# Side-chain replacements in a nanobody against myelin P2 protein

A phenylalanine on a loop of myelin P2 protein is the landmark of this site. Beside it runs a helix bearing leucines, and several lysines border this hydrophobic patch.

Target sequence: MSNKFLGTWKLISSEHFDDYMKALGVGLATRKLGNLAKPTVIISKKGDYITIRTESTFKNTEISFKLGQEFEETTADNRKTKSVVTLERGSLNQVQKWDGKETSIKRKLVDGKMVVECVMKGVTCTRIYEKV

Starting nanobody (VHH): EVQLVESGGGLVQPGGSLRLSCAASGFLSSLPVVGWFRQAPGQEREFVALILIKDGDTSYSDSARGRFTISRDNAKNTVYLQMNSLKPEDTGVYFCAALLKFPFGKNLKFDYWGQGTQVTVSS

Structure prediction before any mutation:
Amino acid sequence: MSNKFLGTWKLISSEHFDDYMKALGVGLATRKLGNLAKPTVIISKKGDYITIRTESTFKNTEISFKLGQEFEETTADNRKTKSVVTLERGSLNQVQKWDGKETSIKRKLVDGKMVVECVMKGVTCTRIYEKV
Amino acid sequence: EVQLVESGGGLVQPGGSLRLSCAASGFLSSLPVVGWFRQAPGQEREFVALILIKDGDTSYSDSARGRFTISRDNAKNTVYLQMNSLKPEDTGVYFCAALLKFPFGKNLKFDYWGQGTQVTVSS
Repeated sequence: MSNKFLGTWKLISSEHFDDYMKALGVGLATRKLGNLAKPTVIISKKGDYITIRTESTFKNTEISFKLGQEFEETTADNRKTKSVVTLERGSLNQVQKWDGKETSIKRKLVDGKMVVECVMKGVTCTRIYEKV
Repeated sequence: EVQLVESGGGLVQPGGSLRLSCAASGFLSSLPVVGWFRQAPGQEREFVALILIKDGDTSYSDSARGRFTISRDNAKNTVYLQMNSLKPEDTGVYFCAALLKFPFGKNLKFDYWGQGTQVTVSS
């Protein structure tokens, strides 16, 4: 399906990530540490399962899921969410829900780069990755 | 177990400078993150600065940016906070803290804390 997402991606730009983390309720010291991170994202597929692994000096996280099927996720900022990832018009669209709140993470391919858009309470963060 | 010992606090006039030191009991290179926090009387402890020990990357609170510099000397197992252009609102007890492992929650909880060193900025 979206074989162009598969591979290893390195963060090359980030806008409004501090604002997004603040909207999630992340404290100042943690946000400062998060802003220093330059993660590598590794996307793979085995059968119907897609795995997205995020590696950084500070924290590694991993999710594995089937498109359209709800799964339980523990996020980098330690939220326990019910999450669903769908594929819509070539974009991987993730919704995380917890405690009556939600945030979205949309991953799309633009000119060979992966553009990740995160939205929480009207705050939009854009992080761009290039394939390595 | 890691022990952190702060030193270098004191009384200084507004506009003055102080250099705080944080000596680690073990190898500093084994600590991923070291930071400085401060607490004024009647206030909550607040973040000042942090450094990633491996690569030397730093981050600062808005009040510290441009005036304070965090650094490390791995050979001496010491982290420093150079404080310039000090203001009365910088008065408080300054704590060194270290983080040993990840992951983080919404509020970063450092694993080890020093006893603190007093900084007083007054005319």

All structures and binding effects here come from computation, not measurement. Residues are numbered sequentially along each chain, not by an antibody scheme. Each step makes replacements in the parent, the best design so far.

At the start, the binder's framework residues Phe37 and Phe47 rest on the target helix around Ala29. CDR2 covers target Leu33 and Leu36, while CDR3 reaches from target Gly25 to the landmark Phe58 and its neighbour Lys59.

Step 1. Predicted affinity class for F102I/P103A/N107Y/L108F: compromised. In the parent, binder Phe102 and Pro103 lie against target Lys59, and binder Leu108 sits on the helix. The variant cannot be placed reliably, so no single replacement can be blamed, and the parent stays.

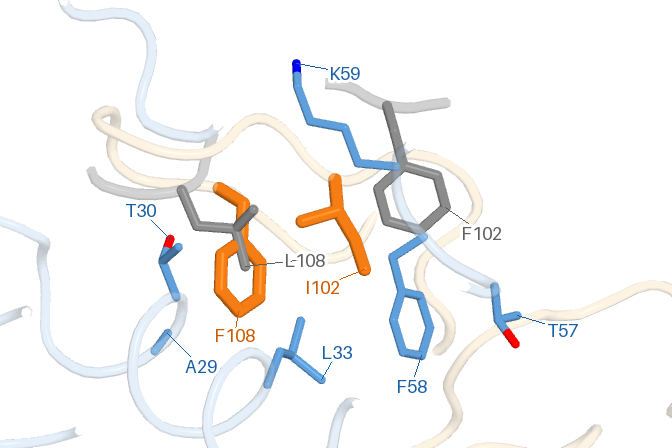
L108F and F102I near target Thr30, Leu33, Phe58 and Lys59, with old side chains gray, new ones orange and target residues blue. The close-ups each come from a single predicted structure, whose polar contacts are dashed; the text goes by what most predictions agree on, which may be fewer bonds.

Step 2. Should P32L/S59D/P103D/L108I be made, recognition of the target is predicted to deteriorate. Binder Ser59 and Pro103 touch target Lys32 and Lys59 respectively, so aspartates might seem complementary. Yet no dependable binding mode emerges, and the set is dropped.

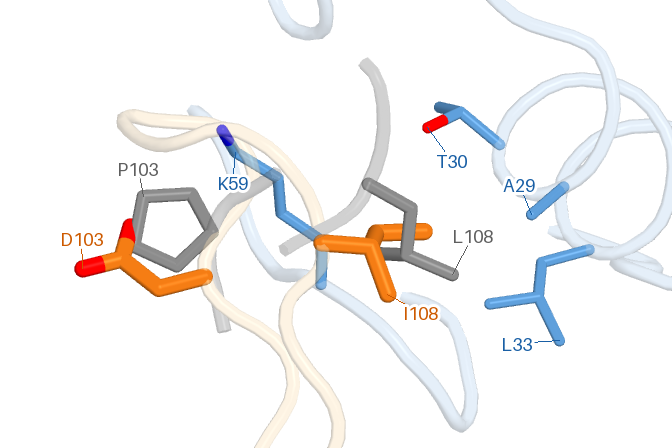
L108I and P103D with target Ala29, Thr30, Leu33 and Lys59.

Step 3. When L52Y is applied, modelled contact with the target weakens. Binder Leu52 nestles against target Leu36 and Phe58. Tyrosine may be too bulky for that spot, although its placement is too uncertain to confirm this. Leucine stays.

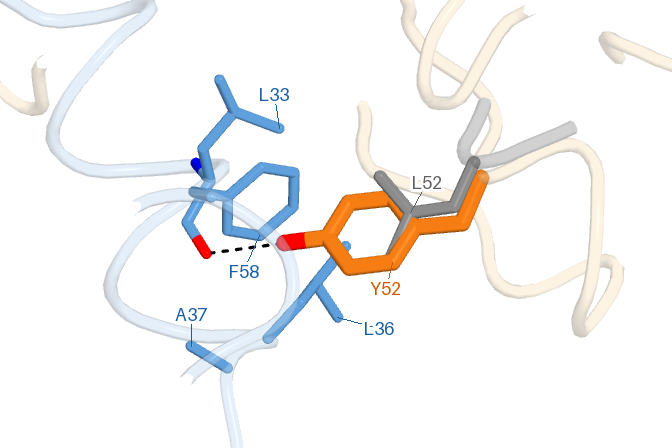
L52Y with target Leu33, Leu36 and Phe58.

Step 4. For S59W, predicted affinity is compromised. The binder's small Ser59 fits against target Lys32 and Leu36. The tryptophan variant has no settled orientation, perhaps because its ring crowds the helix, and serine is retained.

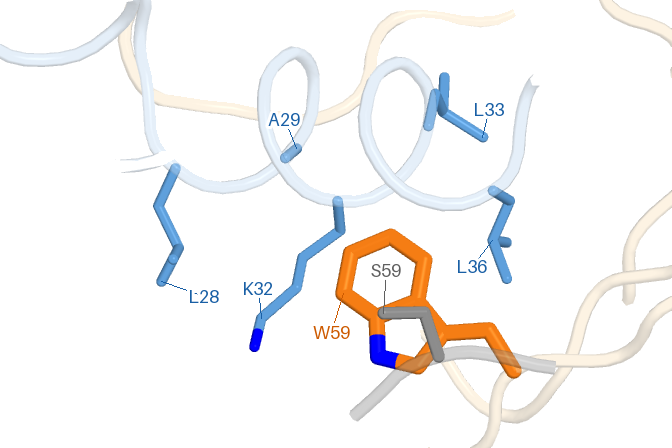
S59W beside target Lys32, Leu33 and Leu36.

Step 5. Should L50N/F102E/F104I/L108I be made, recognition is expected to deteriorate. Binder Leu50 meets target Leu33, and binder Phe102 meets target Phe58. Polar replacements plausibly spoil that hydrophobic packing, but four changes and no trustworthy structure leave the cause open. None is kept.

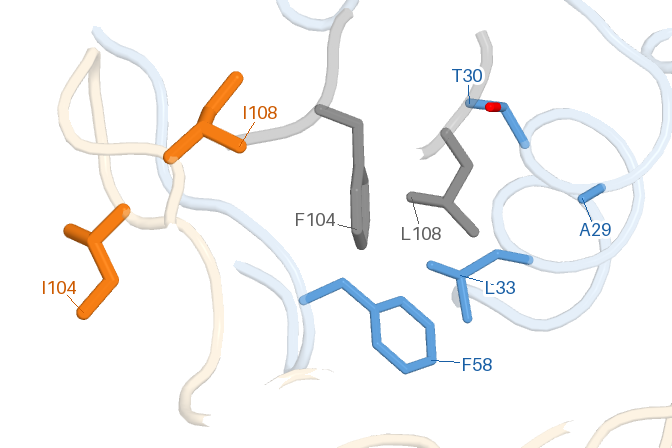
L108I and F104I, laid onto the parent's pose, with target Thr30, Leu33 and Phe58.

Step 6. When V33D/S59G/P103R/L108F is applied, computed binding weakens. Arginine replaces a proline that touches target Lys59, and aspartate replaces a valine that grazes target Leu33. Either charge could be unwelcome, but the variant's position is unresolved. The parent stands.

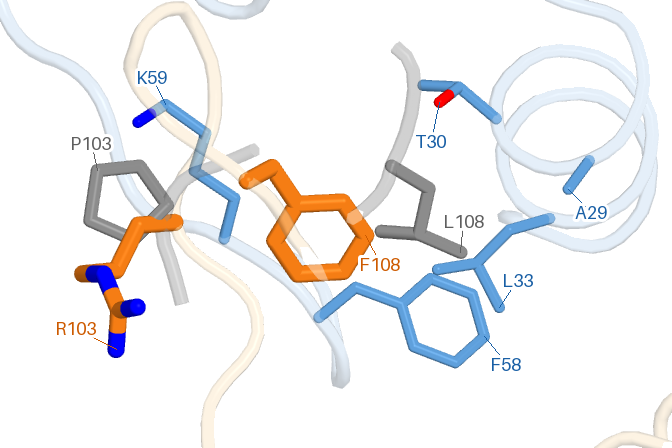
L108F and P103R, superposed on the parent's pose, with target Thr30, Leu33 and Lys59.

Step 7. Predicted affinity class for V33M/L52W/D57W/T58V: compromised. Of these binder residues, only Leu52 makes substantial contact in the parent. Crowding by tryptophan there would echo step 3, though no reliable complex supports the idea. The set is discarded.

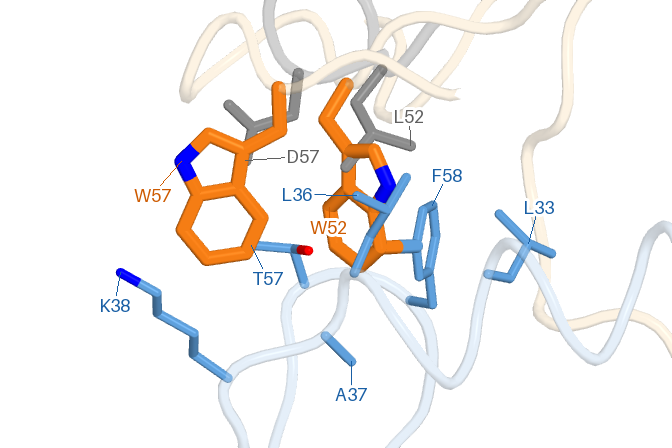
L52W and D57W with target Leu36, Lys38 and Phe58.

Step 8. Should F102L be made, predicted recognition continues essentially unaltered. Leucine keeps the contact with target Phe58 and gives up the one with Lys59, suggesting that a nonaromatic hydrophobic group suffices in this parent. Binder Phe102 remains.

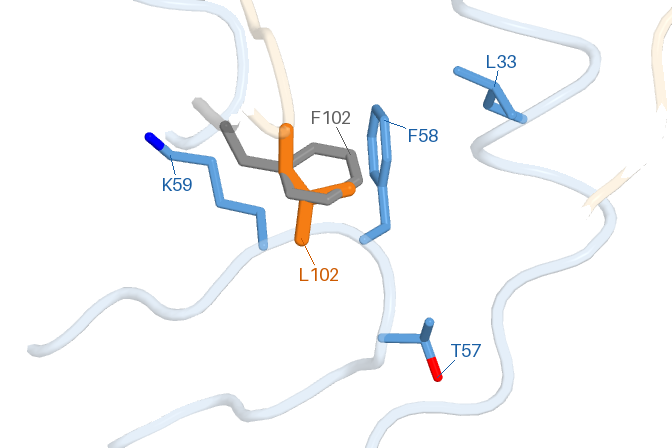
F102L with target Leu33, Phe58 and Lys59.

Step 9. When F104G is applied, contact with the target is predicted to strengthen greatly. Binder Phe104 lies on target Leu33 and Phe58, whereas glycine only brushes target Lys59, Ala76 and Asn78. The gains come from its neighbours. Binder Phe102 reaches target Thr30, binder Gly105 forms a hydrogen bond between its backbone and that of target Ala76, and binder Lys106 makes a salt bridge with target Asp77. Glycine has no side chain and allows unusual backbone angles, which probably lets CDR3 settle more closely. A residue with good contacts of its own can thus hold back a whole loop. This variant becomes the parent.

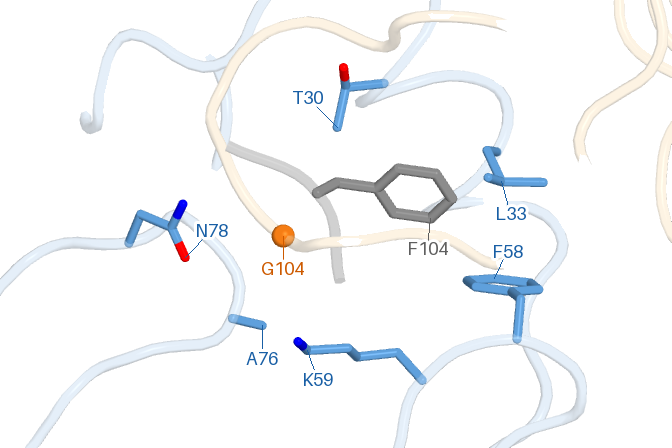
F104G with target Leu33, Phe58, Lys59, Ala76 and Asn78.

Step 10. For K106G, predicted affinity is severely compromised. Besides pairing with target Asp77, binder Lys106 lies along target Gly25 and Val26 and hydrogen bonds to Leu24, Gly27 and Thr30. Glycine removes both the long stem and the charged tip, and the binder has no well-defined placement. Lysine appears to be an anchor, and it stays.

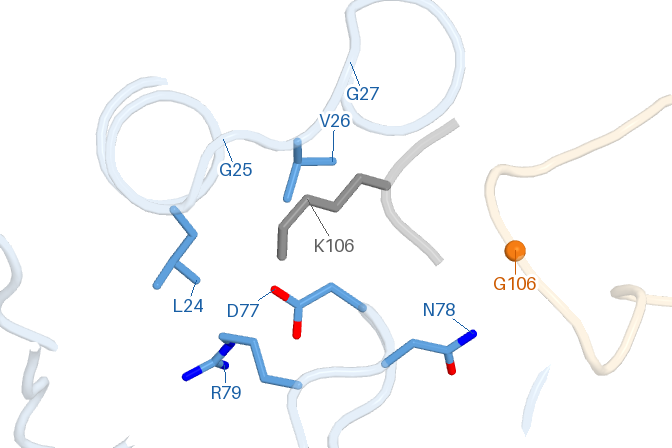
K106G, laid onto the parent's pose, with target Leu24, Gly25, Val26 and Asp77.

Step 11. Should G104S be made, recognition is expected to deteriorate sharply. Serine itself hardly meets the target, but binder Phe102 loses target Thr30 and binder Gly105 loses its bond to target Ala76. Even a small side chain seems to disturb the loop, so glycine is kept.

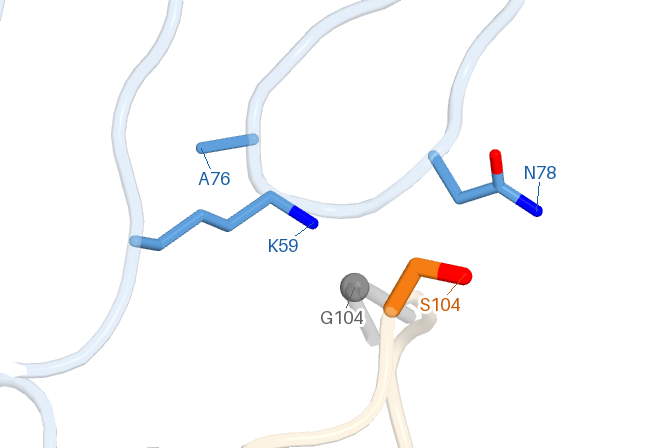
G104S near target Lys59, Ala76 and Asn78.

Step 12. When L108N is applied, modelled binding weakens. Binder Leu108 covers target Ala29, Thr30 and Leu33. With asparagine the binder shifts, bringing this position to target Leu36 and Ala37 and breaking CDR3's bonds to target Ala76 and Leu24. The original patch probably prefers a branched aliphatic partner. The parent is unchanged.

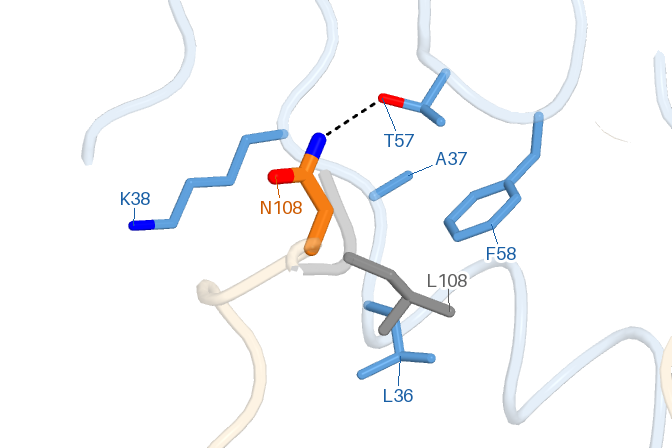
L108N, with the parent laid onto the new pose, near target Leu36 and Ala37.

Step 13. Predicted affinity class for T58S: improved. Threonine and serine both merely skim target Leu36, so the contacts do not explain why losing a methyl group helps. Binder Ser58 is carried forward.

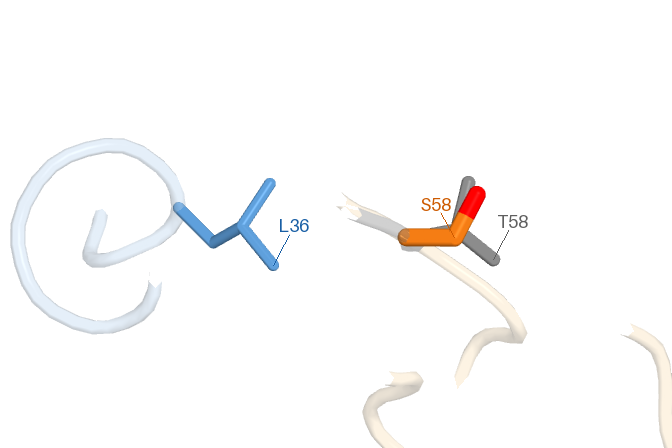
T58S beside target Leu36.

Step 14. Should P32L/D57R/N107D/L108I be made, recognition is predicted to improve. Binder Leu32 reaches target Phe58, where proline had no stable contact. Binder Arg57 bonds to the backbone of target Leu36, giving up the aspartate's packing there and its salt bridge with target Lys38. Binder Asp107 stays peripheral, and Ile108 preserves leucine's contacts. Elsewhere, binder Phe102 gains target Leu33, while binder Val33 and Leu50 lose target Phe58 and Lys32 respectively. All four replacements enter the parent, with no way to credit one. P32L and L108I also appear in the rejected set of step 2, so a group's result need not condemn its members.

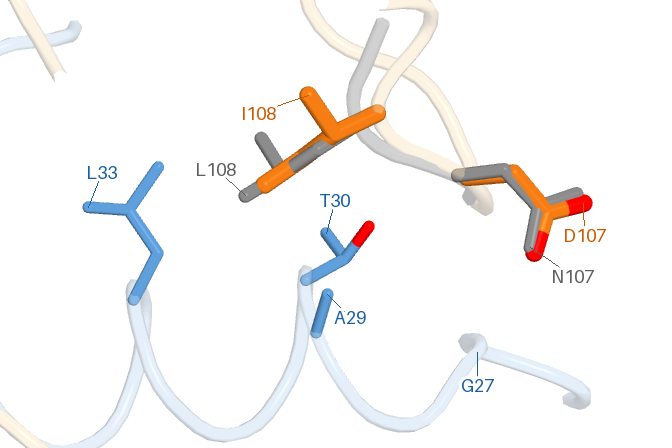
L108I and N107D with target Gly27, Ala29, Thr30 and Leu33.

Step 15. When S58T/G104D/K106I/D107L is applied, computed binding weakens greatly. The binder shifts, and the network around its Lys106 gives way to a backbone hydrogen bond from Ile106 to target Lys59. Binder Asp104 finds no lasting partner. Steps 10 and 11 make these two positions the likely causes, though neither is isolated here. The parent stays.

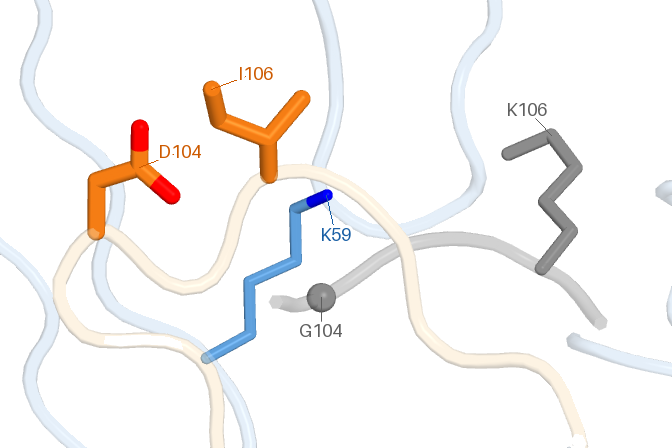
K106I and G104D, with the parent laid onto the new pose, near target Lys59.

Step 16. For G104F, predicted affinity is compromised. The restored phenylalanine meets target Asn60 in a displaced complex. Despite some new contacts, binder Leu52 leaves target Leu36, and binder Phe102 leaves target Thr30 and Leu33. The ring apparently does not fit the parent's arrangement, and glycine remains.

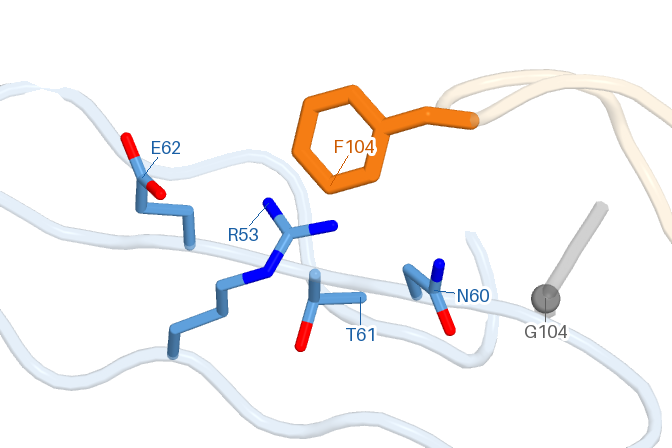
G104F, with the parent superposed on the new pose, near target Arg53, Asn60 and Glu62.

Step 17. Should G104T be made, recognition is expected to deteriorate markedly. Threonine makes no consistent contact. Binder Pro103 gains target Leu33, but binder Leu32, Phe47 and Phe102 lose target Phe58, Ala29 and Thr30 respectively. Small and large side chains both cost predicted affinity, which suggests a need for glycine's backbone freedom. The replacement is dropped.

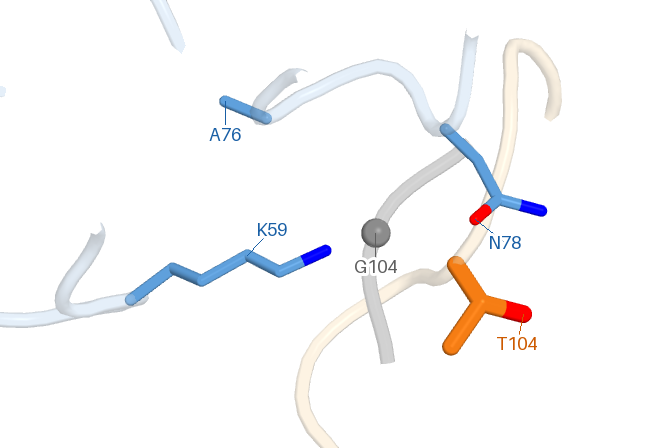
G104T near target Lys59, Ala76 and Asn78.

Step 18. When K106E is applied, modelled contact with the target weakens greatly. Glutamate keeps target Gly25 and the backbone bond to Gly27, but loses Leu24, Val26, Thr30 and Asp77. A carboxylate cannot donate lysine's hydrogen bonds and probably repels that aspartate. Binder Lys106 is retained.

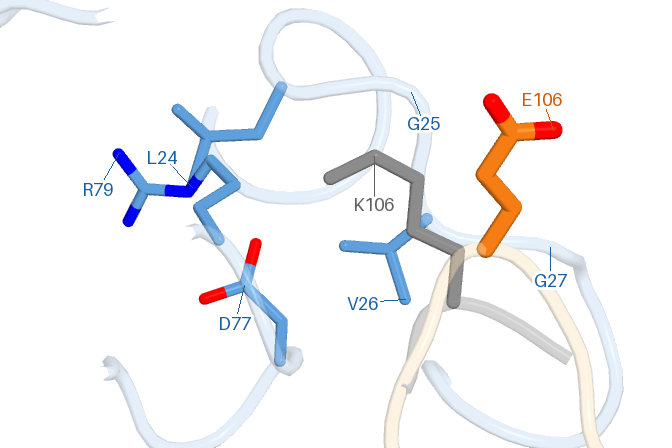
K106E with target Leu24, Gly25, Gly27, Asp77 and Arg79.

The best design is the variant from step 14. It carries P32L/D57R/T58S/F104G/N107D/L108I and is predicted to bind far better than the start, with a confidently modelled interface.

Final sequence: EVQLVESGGGLVQPGGSLRLSCAASGFLSSLLVVGWFRQAPGQEREFVALILIKDGRSSYSDSARGRFTISRDNAKNTVYLQMNSLKPEDTGVYFCAALLKFPGGKDIKFDYWGQGTQVTVSS

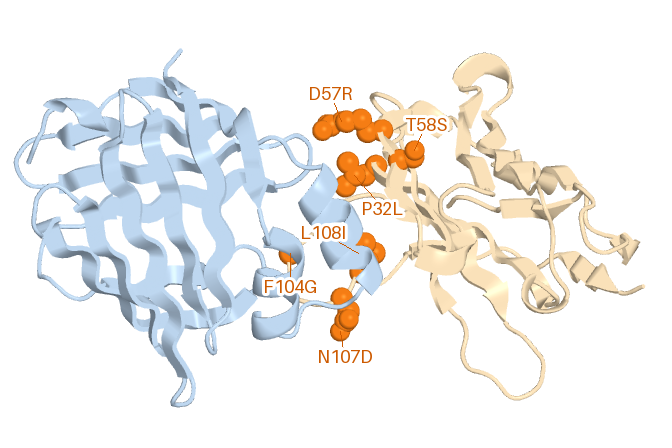
The final complex, with the target pale blue, the binder pale orange and side chains that differ from the start as orange spheres.

Against this target, the predictions favor a CDR3 with glycine at 104 and lysine at 106, apparently so that the loop can bond to target Ala76, Asp77 and the backbone around Gly27. They favor hydrophobic cover for the target's helix and Phe58: phenylalanine at binder position 102 (leucine is comparable in the starting design), isoleucine or leucine at 108, and leucine at 52, supported by framework Phe47. In the binder, serine suits positions 58 and 59, while Leu32, Arg57 and Asp107 are supported only as a group with Ile108. The changes to avoid, by these predictions, are a side chain at binder position 104, loss or reversal of the charge at 106, asparagine at 108, and large aromatic rings at 52 or 59.